A glycine sits in the middle of this site, on a target strand whose backbone is open to pairing with a binder strand. The target is a branched-chain-amino-acid transaminase from Opitutae, and the binder is a 94-residue minibinder.

Target: MPDIILVLPGQSATLPPSSPAFAHGFGLFETMHYAGGQLYFWSDHWARLSRSAGVFGLAVPPEDAVLGALRDLVAEADLSEGVLKLSLLKLAPGDGSDSQLYVYTRPSLTTHGTGRLWLDRAAPIFERSPLAGHKTHNYMETMHRLQLARAQGYDDALRLDSVGHLAETTTANLFFVKTGHLCTPALETGILPGVTRAALLRSRELAIETGSYPPEVLLEAEAVFISNAPRGLQAIGHIEGLPGPGCVGYSRTHPLLEAAQSAYARLRAENAWSLR

Starting binder: DLRFIRELRFDDDRDDYRFRVYARSRGRRFTFVLRDDDGREFRVNVFNPDPGVTTDDYELSLERDGRHVYVVVRLRLDDGRLEEVADLRVDRRR

The predicted pose of the binder on its target:
Amino acid sequence: MPDIILVLPGQSATLPPSSPAFAHGFGLFETMHYAGGQLYFWSDHWARLSRSAGVFGLAVPPEDAVLGALRDLVAEADLSEGVLKLSLLKLAPGDGSDSQLYVYTRPSLTTHGTGRLWLDRAAPIFERSPLAGHKTHNYMETMHRLQLARAQGYDDALRLDSVGHLAETTTANLFFVKTGHLCTPALETGILPGVTRAALLRSRELAIETGSYPPEVLLEAEAVFISNAPRGLQAIGHIEGLPGPGCVGYSRTHPLLEAAQSAYARLRAENAWSLR
Amino acid sequence: DLRFIRELRFDDDRDDYRFRVYARSRGRRFTFVLRDDDGREFRVNVFNPDPGVTTDDYELSLERDGRHVYVVVRLRLDDGRLEEVADLRVDRRR
């Protein structure tokens, strides 16, 4: 089914092929979870978009106008639960007055059980890229690596930074338990500063180490999980391609994973924005 | 220090799987290592939150689900029920 796509009042839905957004991928996006009239972590998503827009010189529309468009989108789609997306796109070279914001829905994907990852050693992320840490429409490489993982029967690709240390998957931030300590790769690895990751890091209930980790640490990890906004937390049951023969499985339960899930549920409830 | 646990075998019209299974514990982390006759090695890391539980309280099996074969790890609970705690795909290479 086609997605429903809206623009702000008084704007054209047209995106010319000559625009920087189309021609160069000059745009930013956000992916948010919506359920039962609540938009989760709106302030965090909006803040991240706004910061990146400042870096790339894109004009940001008024927050209330965007919230209004999101309400209209939910109403037109008759949506009770799903994924809401927005894209802030550069229409013409020059000042940020040329930017356009689109809001649209995507089908929710059902997640079953634990995730299966393929360690992608061939295409590291480059942590010194000017695009590192921003959610841009320069996304073809990322989607290609995901496609290759799925073609091999895995759910996602686990990526490394340019020095071969753990970074993130193509869709999510990575967490693991090392000798009783909950760990996640540091932002300096070039990863997206995920909204779910940031929520977990600011929780007083969790002690989370950030760092730079070689993939060999996963050979002995007690548990592995990933996070993103649409899914929250997902345990990883399987990683293929770690150093050495074969692959490594992980149990779906661990006290620190359970603590993270409980903390996330409270943070999610505290950061539910009424879109009604 | 790996301890031999058992042999797992799964044989159907398509495939014949045979694994020697070993286990070790380091504190609360139990590792099950599966080795087949072709030199492949698979590892399943299981966190055991109950100090009264040992590797002998876990049961492993090979199971087909669709086109894939999995090792499934289950913990035997006090009431005799088995709780699945992990699985790992172990398909033969094509």

That glycine is G249, and binder strand 4 pairs with it and with C247 and S251. Residues numbered above 100 are the target's, and the rest are the binder's. Every structure and outcome here comes from a computational prediction, with no assay behind it. Each mutant is compared with the template, the best design so far.

## Mutant 1: R24->W/F42->L/N45->F

R24 forms a salt bridge with E220, and F42 rests against C247. N45 pairs with G249 and S251, while its side chain hydrogen-bonds to the backbone of L219 and A221.

Predicted affinity falls sharply. L42 still touches C247, but W24 has no steady partner and R43 also loses E220. F45 keeps the pairing and lies against L219, V248 and Y250, though a phenyl ring cannot replace the amide's hydrogen bonds. The lost polar contacts probably matter, but the mutations cannot be separated here.

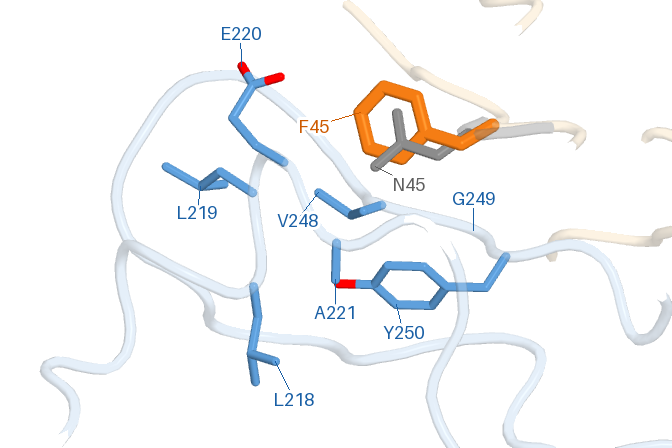
N45->F near L219, A221 and Y250, with the old side chain gray, the new one orange and target residues blue. Dashes in these pictures mark polar contacts in a single prediction; the text goes by what most predictions agree on, which may be fewer bonds.

## Mutant 2: R43->Q

R43, on strand 4, pairs with C247 and G249 and makes a salt bridge to E220.

This mutation is expected to enhance affinity. Q43 keeps the pairing and trades the bridge for a hydrogen bond to the L219 backbone. With R24 and R29 already serving E220, a neutral amide may be more useful than another charge. Q43 joins the template.

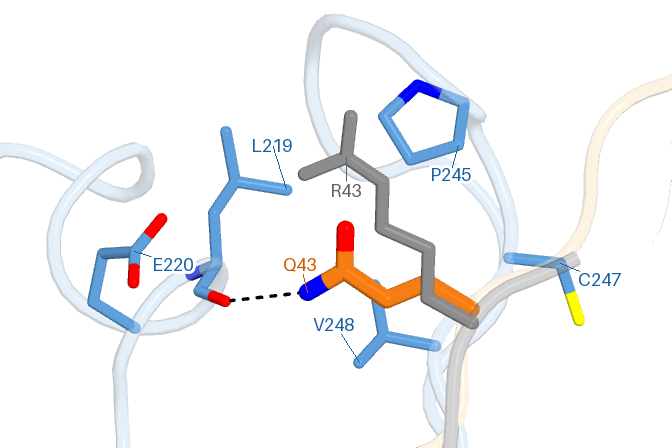
R43->Q beside L219, E220 and P245.

## Mutant 3: R29->K/E84->Q/A86->E

R29 binds E220 through both charge and backbone and touches E222. On strand 7, E84 forms a salt bridge with R252, while A86 only grazes Y250, S251 and R252.

Predicted affinity falls. K29 preserves most of the arginine's contacts and E86 hydrogen-bonds to the Y250 backbone, but Q84 disengages and V85 no longer pairs with R252. The weaker hold on R252 is a plausible cause, though untested alone.

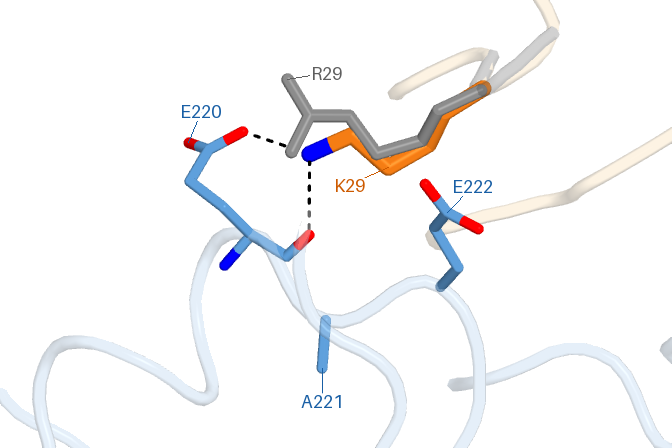
R29->K beside E220, A221 and E222.

## Mutant 4: D16->R

D16, on strand 2, has no steady contact with the target.

Predicted affinity holds about level, so D16 stays. R16 finds no partner either, and a new hydrogen bond from R93 to Y154 brings no clear benefit.

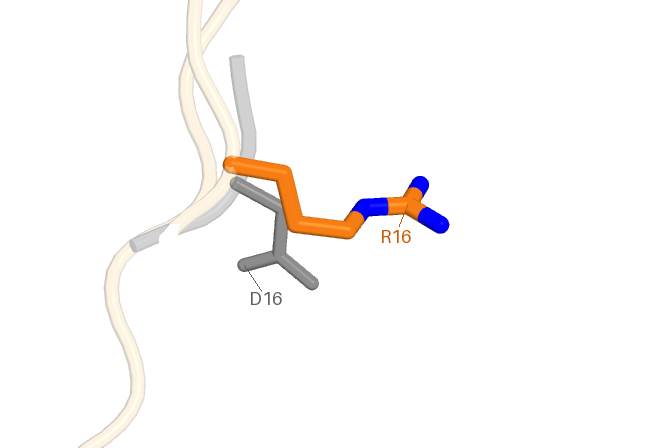
D16->R, with no target residue close enough to draw.

## Mutant 5: F47->Q

At the end of strand 4, F47 lies against E222, H254 and P255.

A large drop in predicted affinity follows. Q47 keeps only H254, and D87 loses its bridge to R252. A flexible polar chain is probably a poor substitute for a broad ring against histidine and proline.

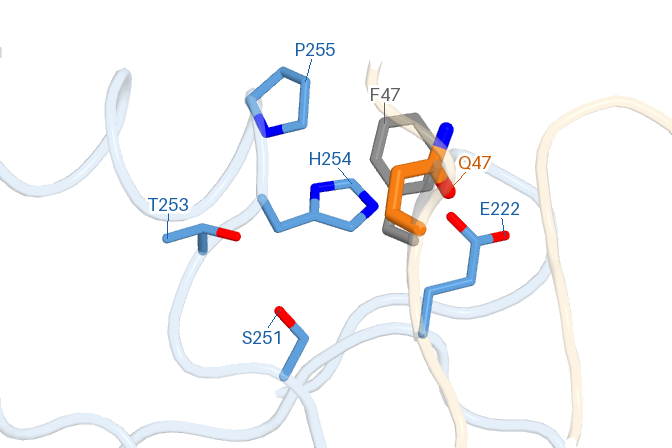
F47->Q near E222, H254 and P255.

## Mutant 6: D87->E

D87, on strand 7, forms a salt bridge with R252.

Predicted affinity is essentially unchanged, and the template keeps D87. The longer E87 merely brushes G237 and R252, suggesting that this bridge contributes little here.

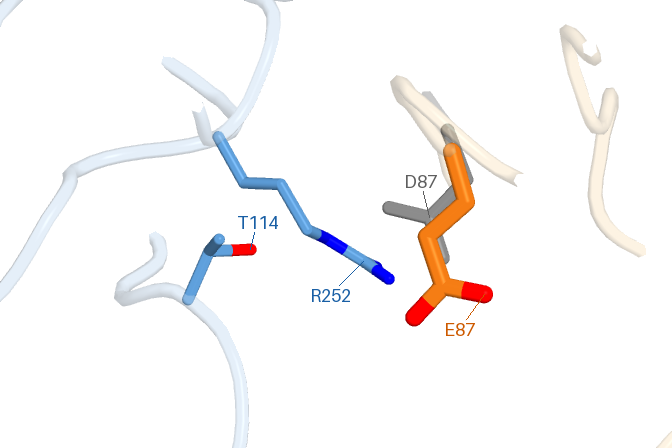
D87->E near T114 and R252.

## Mutant 7: L88->V

L88 sits on strand 7, against H238, C247 and G249.

Predicted affinity rises, and V88 is carried forward. It covers C247, V248 and G249, while H238 now meets Y70 and hydrogen-bonds to D87. E41 extends the strand pairing to G246, although R29 loses its E220 bridge. The shorter, strand-favoring valine may let the binder settle closer.

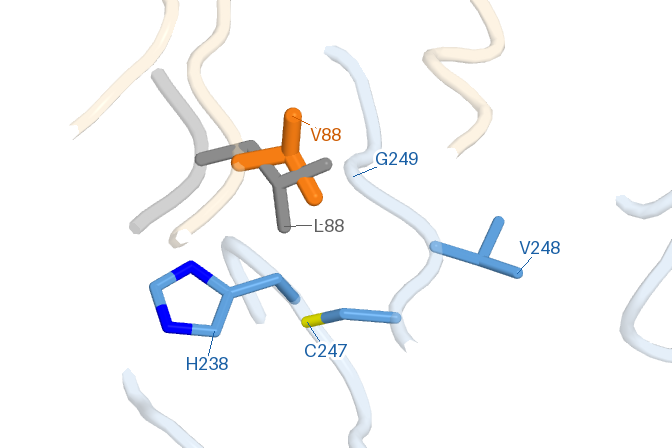
L88->V beside H238, C247, V248 and G249.

## Mutant 8: V69->L

V69, on strand 6, makes no lasting target contact.

The predicted affinity scarcely moves, so V69 remains. L69 also stays off the target, and neighboring Y70 gains a hydrogen bond to R116 without evident advantage.

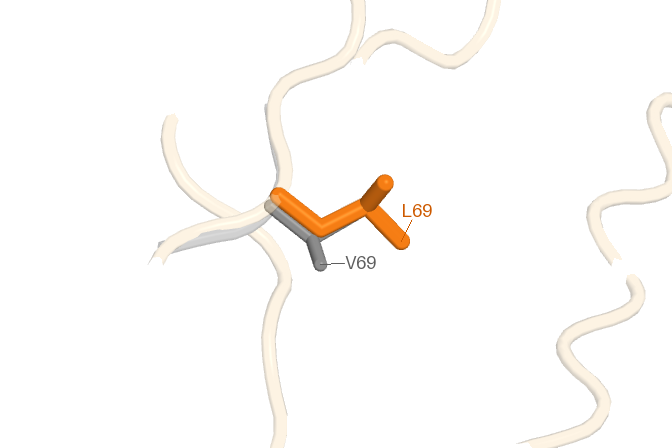
V69->L, with no target residue near enough to show.

## Mutant 9: V46->S

V46 lies on strand 4 and only skims S251.

Predicted affinity falls steeply, and the binder can no longer be placed with confidence. So slight a contact does not explain this. Valine may instead support the strand's shape, which serine would do less well.

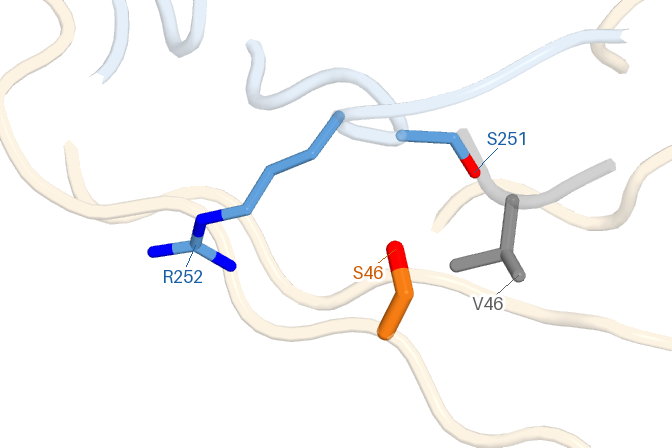
V46->S near S251 and R252, laid onto the template's pose.

## Mutant 10: R24->M/F47->L/A86->E

R24 bridges to E220, and A86 lightly touches Y250 through R252. F47 covers E222, H254 and P255, with a backbone hydrogen bond to S251.

Together these are expected to reduce affinity greatly, and no reliable pose emerges. Losing a charge and an aromatic ring could both hurt, but this mutant cannot apportion the blame.

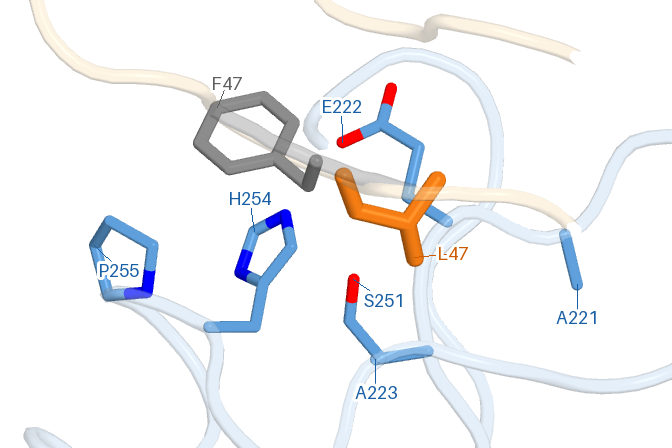
F47->L near E222, H254 and P255, overlaid on the template's pose.

## Mutant 11: R89->T

R89 reaches from strand 7 to hydrogen-bond with the backbone of Q152 and G153, lying along Y154 and H238.

Predicted affinity falls. T89 makes only glancing contact with H238 and C247, and a restored bridge from R29 to E220 does not compensate. Threonine appears too short to reach the carbonyls around G153.

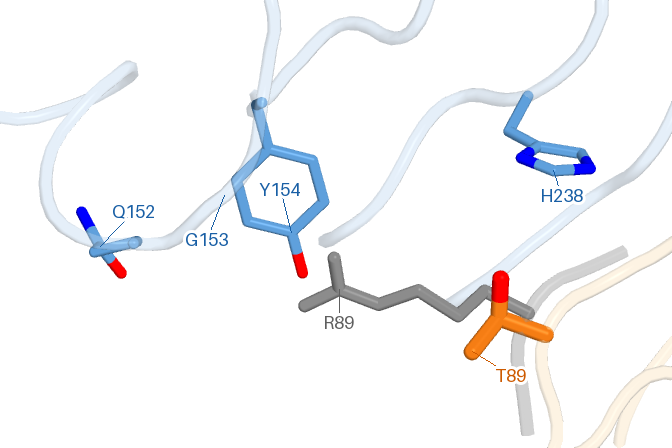
R89->T near Q152, G153, Y154 and H238.

## Mutant 12: V88->W

V88 sits against C247, V248 and G249.

The tryptophan is expected to reduce affinity substantially. It touches only H238, the contacts that E41, Y70 and D87 gained with valine disappear, and R89 ends up near the like-charged R116. Bulk probably pushes the surfaces apart, consistent with valine outranking leucine.

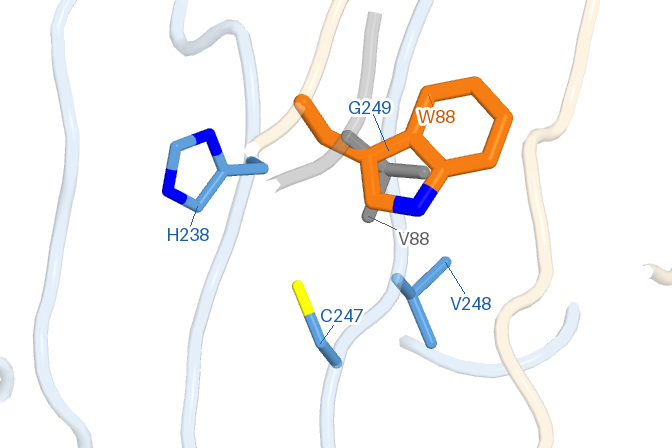
V88->W beside H238, C247, V248 and G249.

## Mutant 13: V44->T

V44, in the middle of strand 4, rests on G249.

Predicted affinity plunges, with no dependable binding pose. Threonine has nearly valine's shape, so polarity is the likely problem: its hydroxyl may be buried over the glycine without a partner.

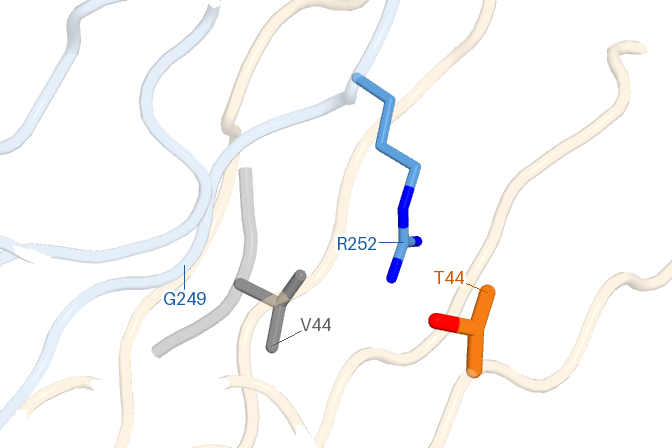
V44->T near G249 and R252, placed on the template's pose.

## Mutant 14: Q43->Y/N45->P/V88->L

Q43 and N45 pair with the target strand and hydrogen-bond to the backbone around L219. Q43 also touches P245 and V248, N45 touches Y250, and V88 covers C247 through G249.

Predicted affinity falls a long way, and the pose becomes uncertain. Proline lacks the backbone NH needed for pairing, making it a suspect, but Y43 and the return to leucine may contribute.

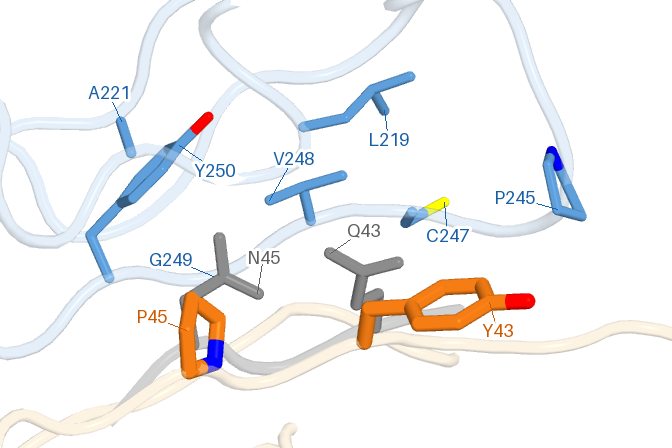
N45->P and Q43->Y near L219, A221 and C247 through Y250.

## Mutant 15: N45->Y

N45 hydrogen-bonds to the backbone of L219 and A221, pairs with G249 and S251, and touches Y250.

Affinity is predicted to fall heavily. Y45 leans on L219 and V248 and pairs only with G249. The disruption spreads, as Q43 loses its bonds to L219 and C247, and E41 its bond to G246. As with the earlier phenylalanine, a ring seems unable to replace a small amide that satisfies the target's backbone.

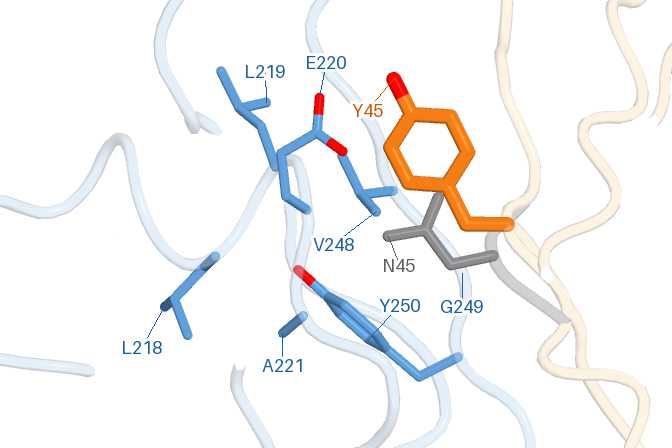
N45->Y beside L219, A221, V248 and G249.

## Mutant 16: R6->Q/F30->H/E41->L

R6 on strand 1 and F30 on strand 3 have no steady target contacts. E41 pairs with G246 through its backbone.

Predicted affinity rises, and all three mutations enter the template. Q6 and H30 remain off the target, while L41 keeps the pairing and adds contact with P245. Leucine against proline is a reasonable explanation, though no mutant isolates it.

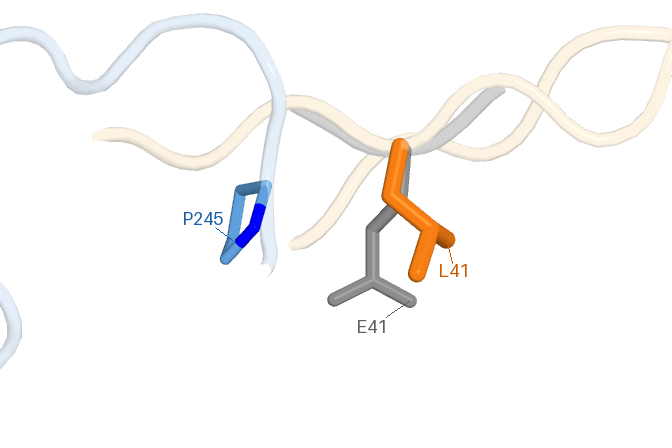
E41->L beside P245.

## Mutant 17: F47->L

F47 spans E222, H254 and P255, and its backbone bonds to S251.

Even this hydrophobic replacement is expected to reduce affinity sharply. L47 retains H254 and P255 but loses E222 and S251, and P49 slips off P255. Taken with the glutamine result, this suggests that the ring's size and flatness matter.

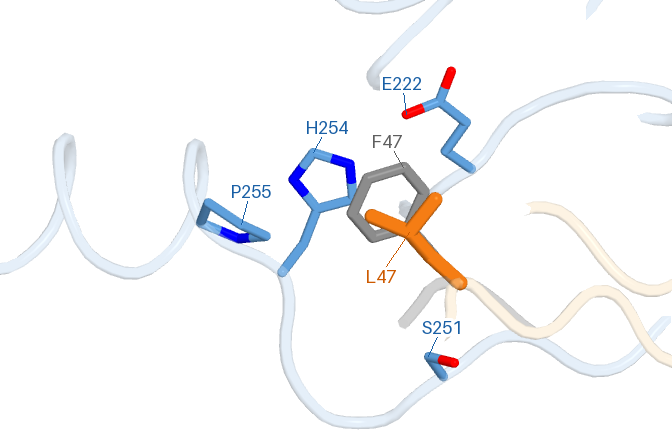
F47->L near E222, S251, H254 and P255.

## What the target wants

The best design is mutant 16, carrying R6->Q/F30->H/E41->L/R43->Q/L88->V. Its predicted affinity is far above the starting binder's, and its modelled interface is confident.

Final binder: DLRFIQELRFDDDRDDYRFRVYARSRGRRHTFVLRDDDGRLFQVNVFNPDPGVTTDDYELSLERDGRHVYVVVRLRLDDGRLEEVADVRVDRRR

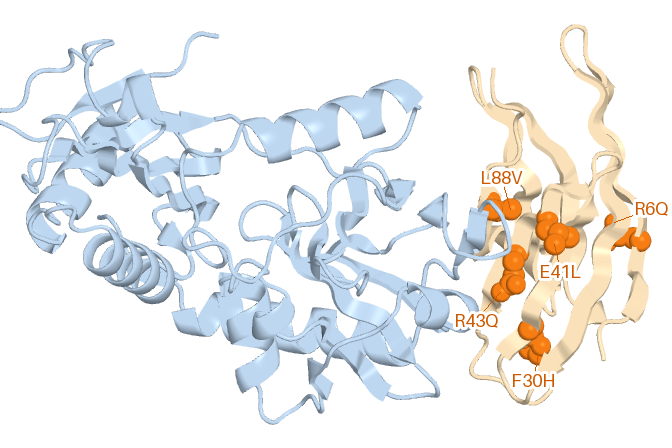
The final complex, with the target pale blue, the binder pale orange and side chains that differ from the start as orange spheres.

The predictions favor a binder strand paired along G246 through S251, with amides at Q43 and N45 reaching the backbone around L219. They favor valine at binder positions 44 and 88 over G249, valine at 46, and phenylalanine at 47 against E222, H254 and P255. At the edge, the long R89 reaches Q152 and G153. Leucine at 41 and the salt bridges from R24 to E220 and E84 to R252 look useful, but were only changed in combinations.

The predictions argue against aromatics or proline at 45, bulk at 88, small polar residues at 44 and 46, and giving up the ring at 47 or the reach at 89.